# Nanobody replacements against an MmcQ/YjbR family protein

The target is a bacterial MmcQ/YjbR family DNA-binding protein.

Target sequence: MSFSGATEEVQWEDHLLFKVGGKIFVISALDNTAENMMSMKCDPEIFDELVESEGIVPAPYLAKAKWIAVKKNCRLKPAELKALIKTSYNLVFQKLPKRVKTEIQFPS

Starting nanobody, numbered sequentially: QVQLQESGGGLVQPGGSLRLSCAASGFDFDIIAIGWFRQAPGKEREFVAASIGPGIKINYADSVKGRFTISTDNAKNTVYLQMNSLNSGDTAVYYCAAADLDNSKSLGGRGYDYWGQGTQVTVSS

Here is the predicted structure of the unmutated complex.
């Protein structure tokens, strides 16, 4: 899966952060003792329905921003998870400053 | 914009307890990580504890596990560090640090965008 301008960094001791334009679009726990495996921005239109699913909850402190957290016991297939991650990337990219979006799409 | 203010430091006897507070302002539920660091005289700043999203993951440095507890009071927009069984190795300036979703600044190289001014903790007999 290709995301233009995406970077990844390990921060906070044991979390893998996926960023575009300096903004986080996925937070992934590397330690298997973390309560929530991944968090990402969700399409507001499906948020309420999606958080009803087993193993998917409103992300703590980020629920008003429509972020979801995915637990180990979720029943998402790999393709479904990839689609949610792609949606998060797109939602975050869309809100980047125009100059930043242009540089990501048309690198000099 | 997040602004951080530490308090609760002071002088304490070995074996004693202190509770540090970190008051956060200027945020609207976009803080994703809050950490505590400390720096003793002549030493580099070191990690103490962090909460990555309330209730998702809490990390402690090995030297403080079982003695220190990080917690939150959302009604006061405050994060706490409860420090028990203090010893002379805990003497340091303690700093609160926070990260938000705009993680383009990484002050101190640890993934935190905002840092407080620090509060002194001194453990002496």
């Amino acid at each position: 899966m290709s995301f233009s301008g995406a970077t990844e960094e390990v921060q906070w001791e044991d979390h893998l952060l996926f960023k575009v334009g300096g903004k986080i679009f996925v937070i992934s726990a590397l330690d298997n003792t973390a309560e929530n495996m991944m968090s990402m921005k969700c399409d507001p239109e499906i948020f309420d329905e999606l958080v009803e699913s087993e193993g998917i909850v409103p992300a703590p402190y980020l629920a008003k921003a429509k972020w979801i957290a995915v637990k180990k016991n979720c029943r998402l297939k790999p393709a479904e998870l990839k689609a949610l991650i792609k949606t998060s990337y797109n939602l975050v990219f869309q809100k980047l400053p125009k100059r930043v979006k242009t540089e990501i799409q048309f690198p000099s | 914009q997040v602004q951080l203010q530490e308090s609760g430091g002071g002088l304490v006897q070995p074996g004693g307890s202190l509770r540090l507070s970190c008051a956060a302002s200027g945020f609207d539920f976009d803080i994703i990580a809050i950490g505590w660091f400390r720096q003793a005289p002549g030493k580099e700043r070191e990690f103490v504890a962090a909460s990555i999203g309330p209730g998702i993951k809490i990390n402690y440095a090995d030297s403080v596990k079982g003695r220190f507890t990080i917690s939150t009071d959302n009604a006061k927009n405050t994060v706490y560090l409860q420090m028990n069984s203090l010893n002379s190795g805990d003497t340091a300036v303690y700093y609160c640090a926070a990260a938000d979703l705009d993680n383009s600044k990484s002050l101190g190289g640890r993934g935190y965008d905002y840092w407080g001014q620090g509060t002194q903790v001194t453990v002496s007999s």

All structures and binding effects here are model predictions, and experiments might show otherwise.

## CDR2 and nearby CDR1

Q: The starting nanobody is the first reference. Its P54, in CDR2, just grazes target P60. What does P54L do?

A: Computed binding goes down sharply, and the mutant has no reliable pose. So light a contact explains little, but proline's compact ring may hold the loop in a shape that leucine cannot.

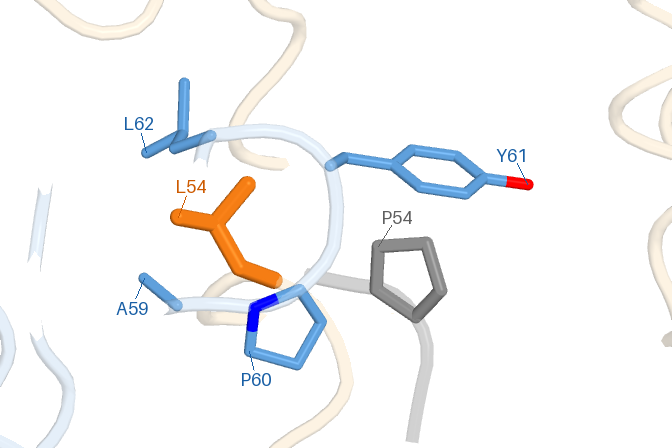
P54L laid onto the reference pose near target P60, Y61 and L62, with the old side chain gray, the new one orange and target residues blue. In every panel, a dashed line is a polar contact in that particular model; the discussion ignores those that don't recur across predictions.

Q: Binder K57 in CDR2 forms salt bridges with target D14 and D31 and lies against H15, D31 and A34. How does K57L fare?

A: Predicted affinity falls steeply, with no dependable placement. Leucine keeps some greasy bulk but has no charge, which probably leaves the two aspartates without a partner.

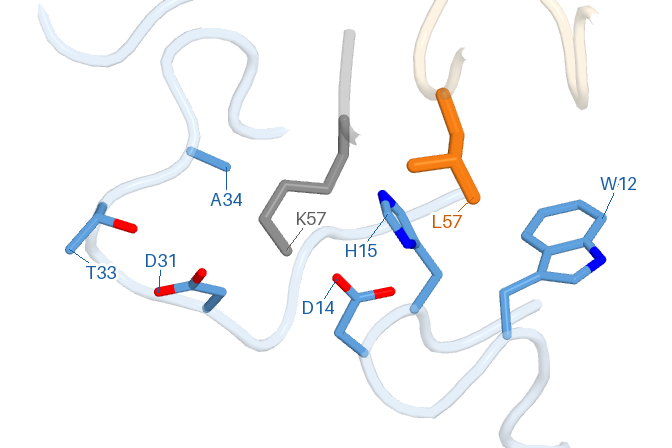
K57L beside target D14, H15, D31 and A34.

Q: Binder D30 in CDR1 brushes target L62, and I56 in CDR2 rests on target P60. What follows from D30L with I56S?

A: Computed binding goes up, and this mutant becomes the reference. L30 meets target A65, while S56 lies against target E35 and hydrogen-bonds to N36. The binder's P54 backbone gains a bond to target S39, though CDR3 loses backbone bonds to target G22 and I24. CDR2 may be seated better, but neither replacement is tested alone.

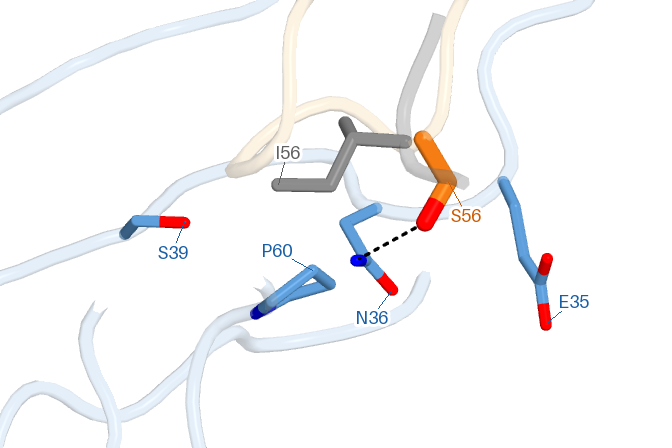
I56S among target E35, N36, S39 and P60.

Q: Binder G55 makes a backbone hydrogen bond with target E35. What happens with G55S?

A: The mutant is superior by the score and takes over as the reference. S55 keeps that bond, adds a backbone bond with target N36, and both touches and hydrogen-bonds to target H15. Binder S56 loses its own bond to N36. A small hydroxyl side chain seems to suit this polar spot.

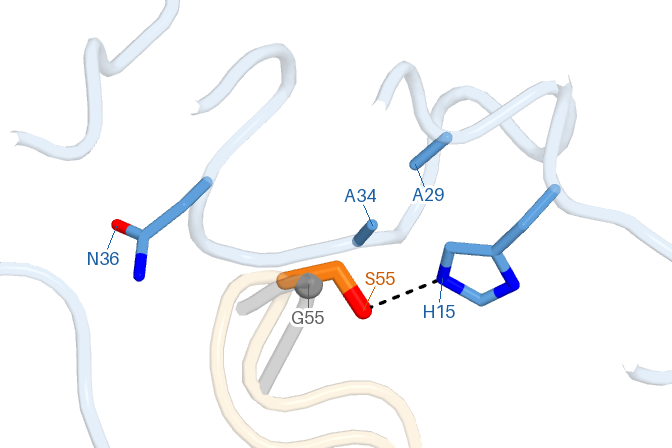
G55S with target H15, A29, A34 and N36.

Q: Binder L30 now contacts target L62, and I52 in CDR2 sits against target W12 and H15. How do L30N and I52L compare?

A: Predicted affinity falls. Both new residues keep the same partners, but binder N59 loses its bond to the backbone of target W12. Asparagine may be a poorer match for L62, or leucine's different branching may shift CDR2.

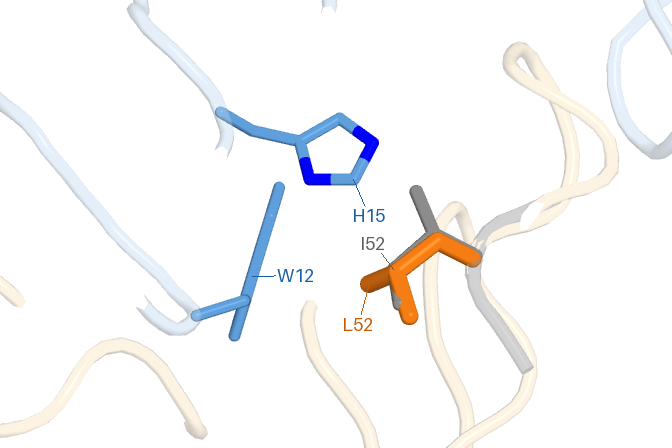
I52L next to target W12 and H15.

Q: Binder P54 now nestles against target I27 and L62, its backbone bonding to N36 and S39. D102 in CDR3 touches target K23. What comes of P54G with D102E?

A: Computed binding goes down. G54 keeps the N36 bond and adds one to the target P60 backbone, while E102's backbone bonds to K23. Losing the proline ring's nonpolar contact and stiffness is a plausible cause, though E102 could contribute.

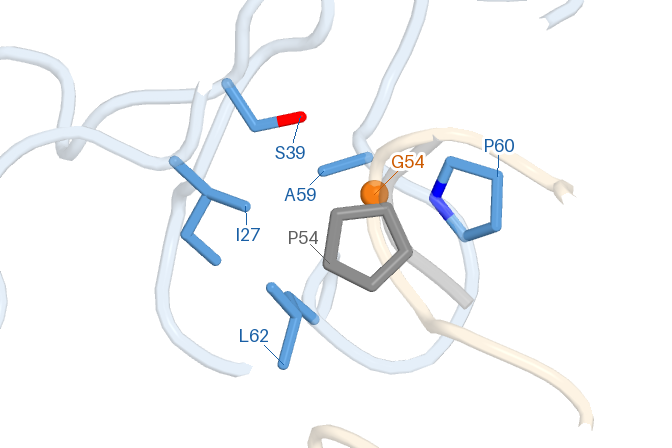
P54G near target I27, S39, P60 and L62.

## Around target W12

Q: The backbone of binder G111, in CDR3, hydrogen-bonds to target Q11 and W12. What is the effect of G111E?

A: Predicted affinity holds about level, so the reference stays. E111 lies against both residues and hydrogen-bonds with W12, while binder L30 leaves target L62. There is evidently room for a side chain here, without a net gain.

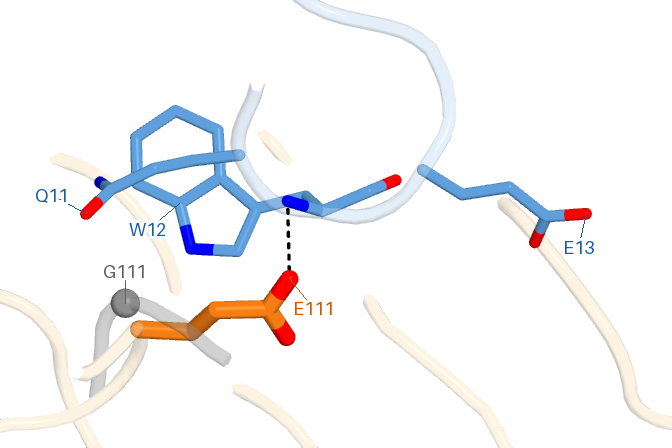
G111E alongside target Q11, W12 and E13.

Q: Binder P54 rests on target I27 and L62, and G111 bonds to target Q11 and W12. How does P54N with G111F perform?

A: It is far inferior by the score, and no trustworthy pose emerges. Every mutant lacking P54 has lost ground, which casts suspicion on the asparagine, but the bulky phenylalanine may also crowd W12.

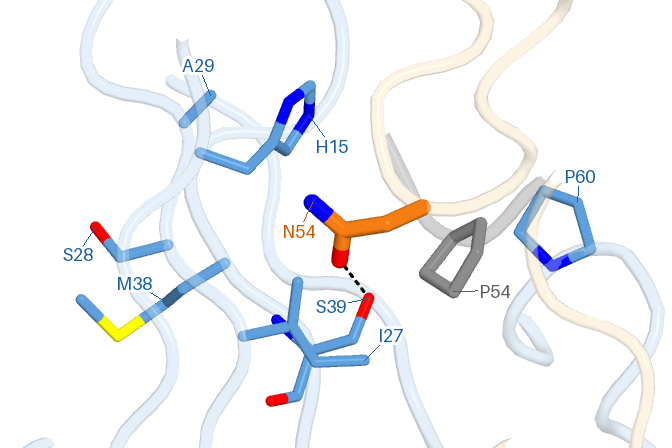
P54N amid target H15, I27, S39 and P60.

Q: Binder I52 lies against the rings of target W12 and H15. What does I52D bring?

A: Computed binding drops a long way, and the placement becomes uncertain. Aspartate probably pays heavily for burying a charge against these rings, close to the target's acidic E13 and D14.

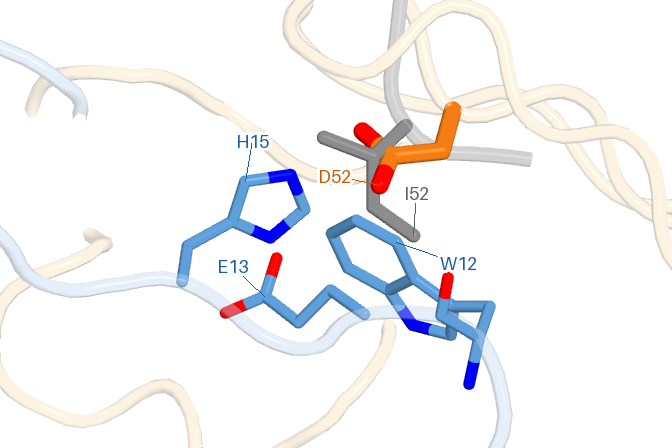
I52D facing target W12, E13 and H15.

## CDR1 and CDR3

Q: Binder I34 in CDR1 makes only glancing contact with target Y61. What results from I34P?

A: Predicted affinity rises, and the mutant is the new reference. P34 touches Y61 just as lightly, so any benefit is probably indirect. Binder T72 gains a hydrogen bond to target Y61, L101 to I24 and N103 to K19. Meanwhile, binder S51 and N59 lose bonds to Y61 and W12 respectively, and L30 slips off target L62.

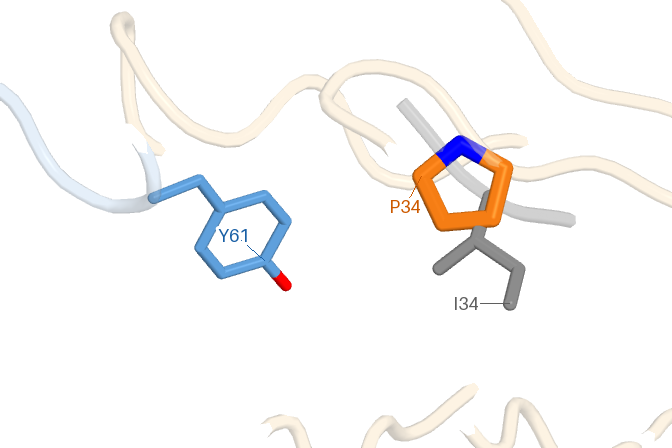
I34P near target Y61.

Q: Binder P34 skims target Y61. N103 in CDR3 hydrogen-bonds to target K19 and the G22 backbone and rests on I24. What about P34I with N103L?

A: Computed binding goes down. I34 has no steady contact, L103 merely brushes target G22 and K23, and binder L101 loses its bond to target I24. Leucine lacks asparagine's hydrogen-bonding amide, a likely cost, but this mutant also undoes the favorable I34P.

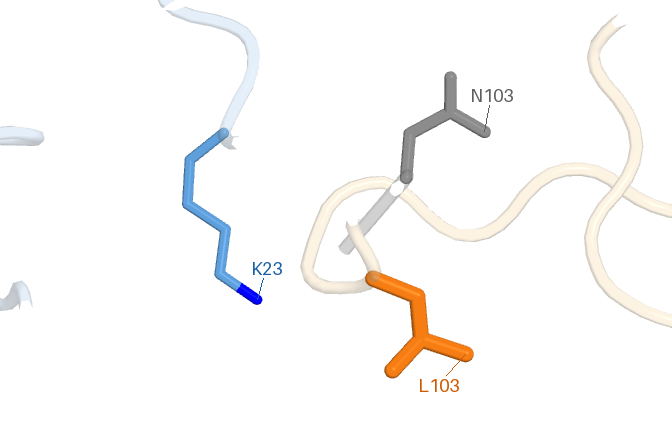
N103L by target K23, with the old binder laid onto the new pose.

Q: Binder A33 in CDR1 and Y112 in CDR3 both press on target W12, and Y112 also hydrogen-bonds to target E13. How do A33T and Y112W fare together?

A: Predicted affinity falls markedly, and the model cannot settle on a pose. Both replacements add bulk around W12, and tryptophan lacks tyrosine's hydroxyl. Crowding is plausible, though either could be responsible.

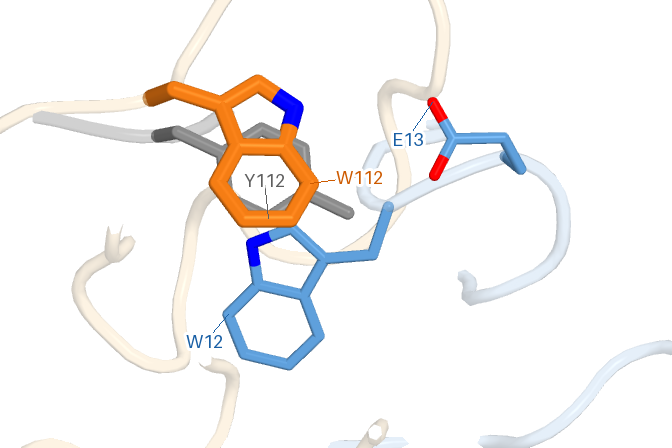
Y112W laid onto the reference pose beside target W12 and E13.

## Along the CDR2 loop

Q: Binder K57 still pairs with target D14 and D31. What does K57P change?

A: The mutant is greatly inferior by the score. P57 only grazes target H15, the salt bridges vanish, and binder S55 loses its backbone bond with target E35. Taken with K57L, this suggests the site needs a long, positively charged side chain.

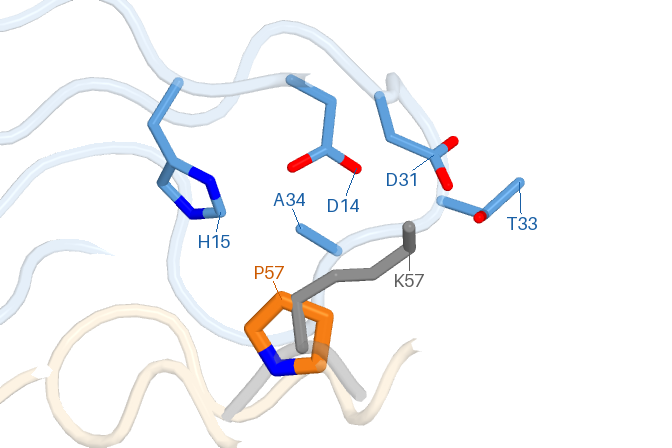
K57P with target D14, H15, D31 and A34.

Q: Binder G53 lies just within reach of target P60 and Y61. What is the result of G53I?

A: Computed binding goes down. I53 makes fuller contact with both, yet binder Y112 loses its bond to target E13. The extra contact does not pay, perhaps because the loop needs glycine's small size or backbone freedom.

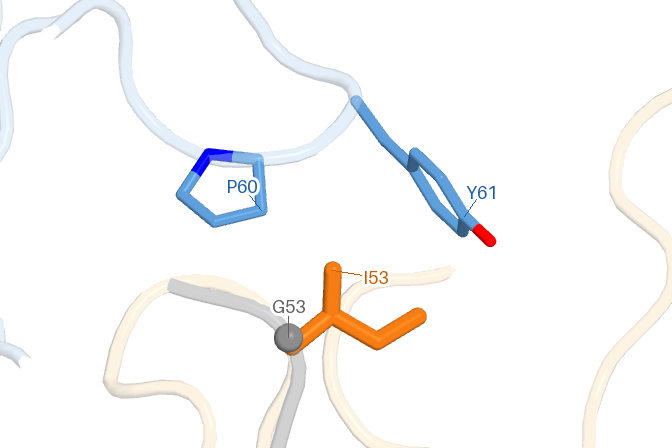
G53I against target P60 and Y61.

## Across the three loops

Q: Binder P34 lightly touches target Y61, and S104 in CDR3 shares a backbone bond with target G22. What happens with P34A and S104R?

A: Predicted affinity is essentially unchanged, and the reference is kept. A34 makes no lasting contact, and R104 leans on G22 without the backbone bond. Both positions may be tolerant, or the two effects may cancel.

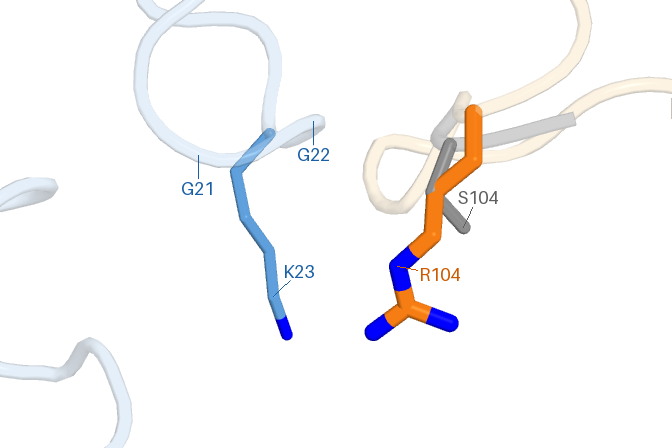
S104R beside target G21, G22 and K23.

Q: Binder D102 touches target K23, while N103 bonds to target K19 and G22. How does D102T with N103R compare?

A: Computed binding goes down steeply, leaving no credible pose. Removing a negative charge and adding a positive one beside two target lysines probably causes repulsion, and the amide of N103 is lost too.

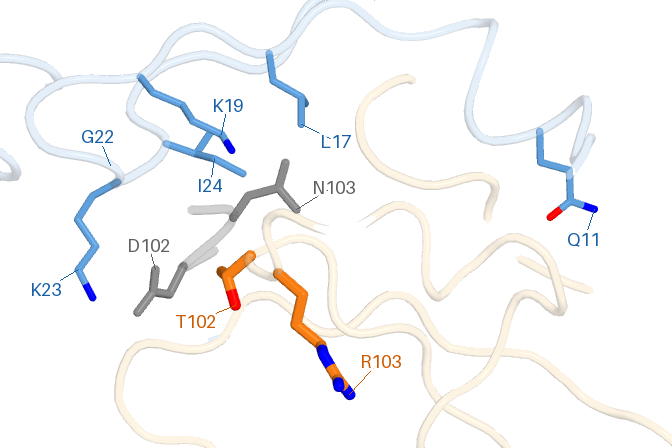
N103R and D102T near target K19, G22, K23 and I24.

Q: Binder G53 skirts target P60 and Y61, and S55 bonds to target H15, E35 and N36. What do G53K and S55D do?

A: Predicted affinity falls a great deal. K53 rests on Y61, and D55 keeps the H15 bond but loses the backbone bonds to E35 and N36. Bulk at 53 may again distort the loop, and aspartate may sit poorly near the acidic E35.

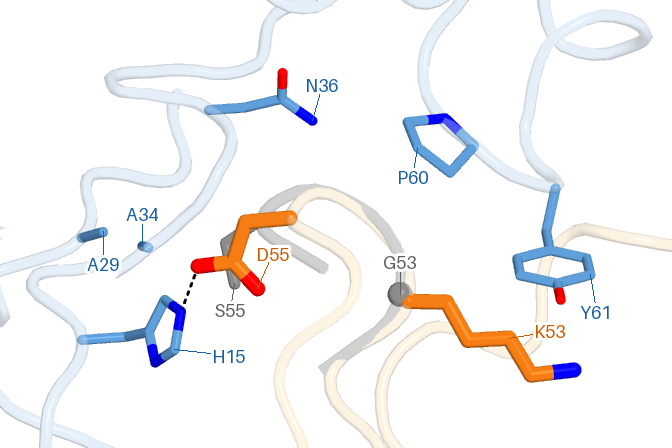
S55D and G53K with target H15, N36, P60 and Y61.

Q: Binder I32 in CDR1 lies against target W12 and L62. What does I32L yield?

A: The mutant is about equal by the score and is not carried forward. L32 keeps both partners, so either nonpolar shape seems to serve. CDR3 gains backbone bonds to target E9 and Q11, while binder P54 loses its bond to target S39.

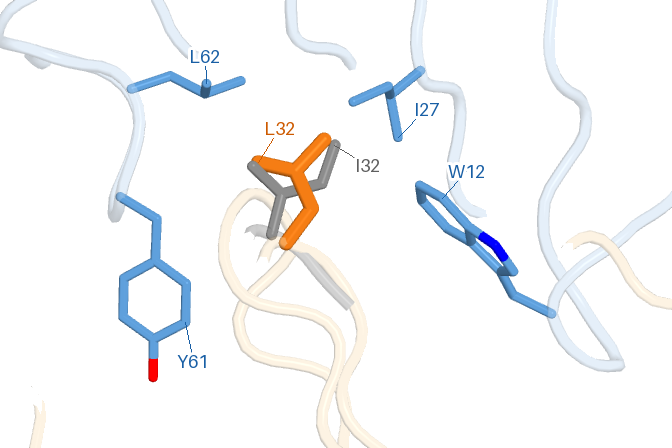
I32L among target W12, I27, Y61 and L62.

## What this target wants

The best design carries D30L, I34P, G55S and I56S, and its predicted affinity is far above that of the start.

Its sequence: QVQLQESGGGLVQPGGSLRLSCAASGFDFLIIAPGWFRQAPGKEREFVAASIGPSSKINYADSVKGRFTISTDNAKNTVYLQMNSLNSGDTAVYYCAAADLDNSKSLGGRGYDYWGQGTQVTVSS

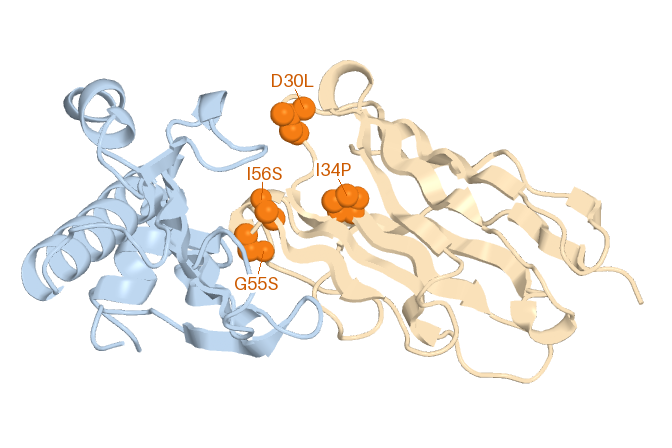
The whole final complex, with the target pale blue, the binder pale orange and side chains that differ from the start as orange spheres.

The predictions favor a snug, nonpolar surround for target W12, supplied by binder I32, A33, I52, A99 and Y112, with L101 covering target L62 and W67. Leucine also serves at 32.

In CDR2, they favor glycine at 53, proline at 54 against target I27 and L62, a small polar serine at 55 for target H15, and lysine at 57 between target D14 and D31. S56 and L30 are supported only as a pair. In CDR3, they favor keeping D102 and N103 beside target K23 and K19. Proline at 34 helps, apparently indirectly, although a mutant with alanine there and R104 does about as well.

The computed results argue against replacing P54 or K57, putting a negative charge at 52, or adding bulk at 53. On evidence from paired replacements only, they also discourage enlarging 33 and 112 or making 102 and 103 more positive.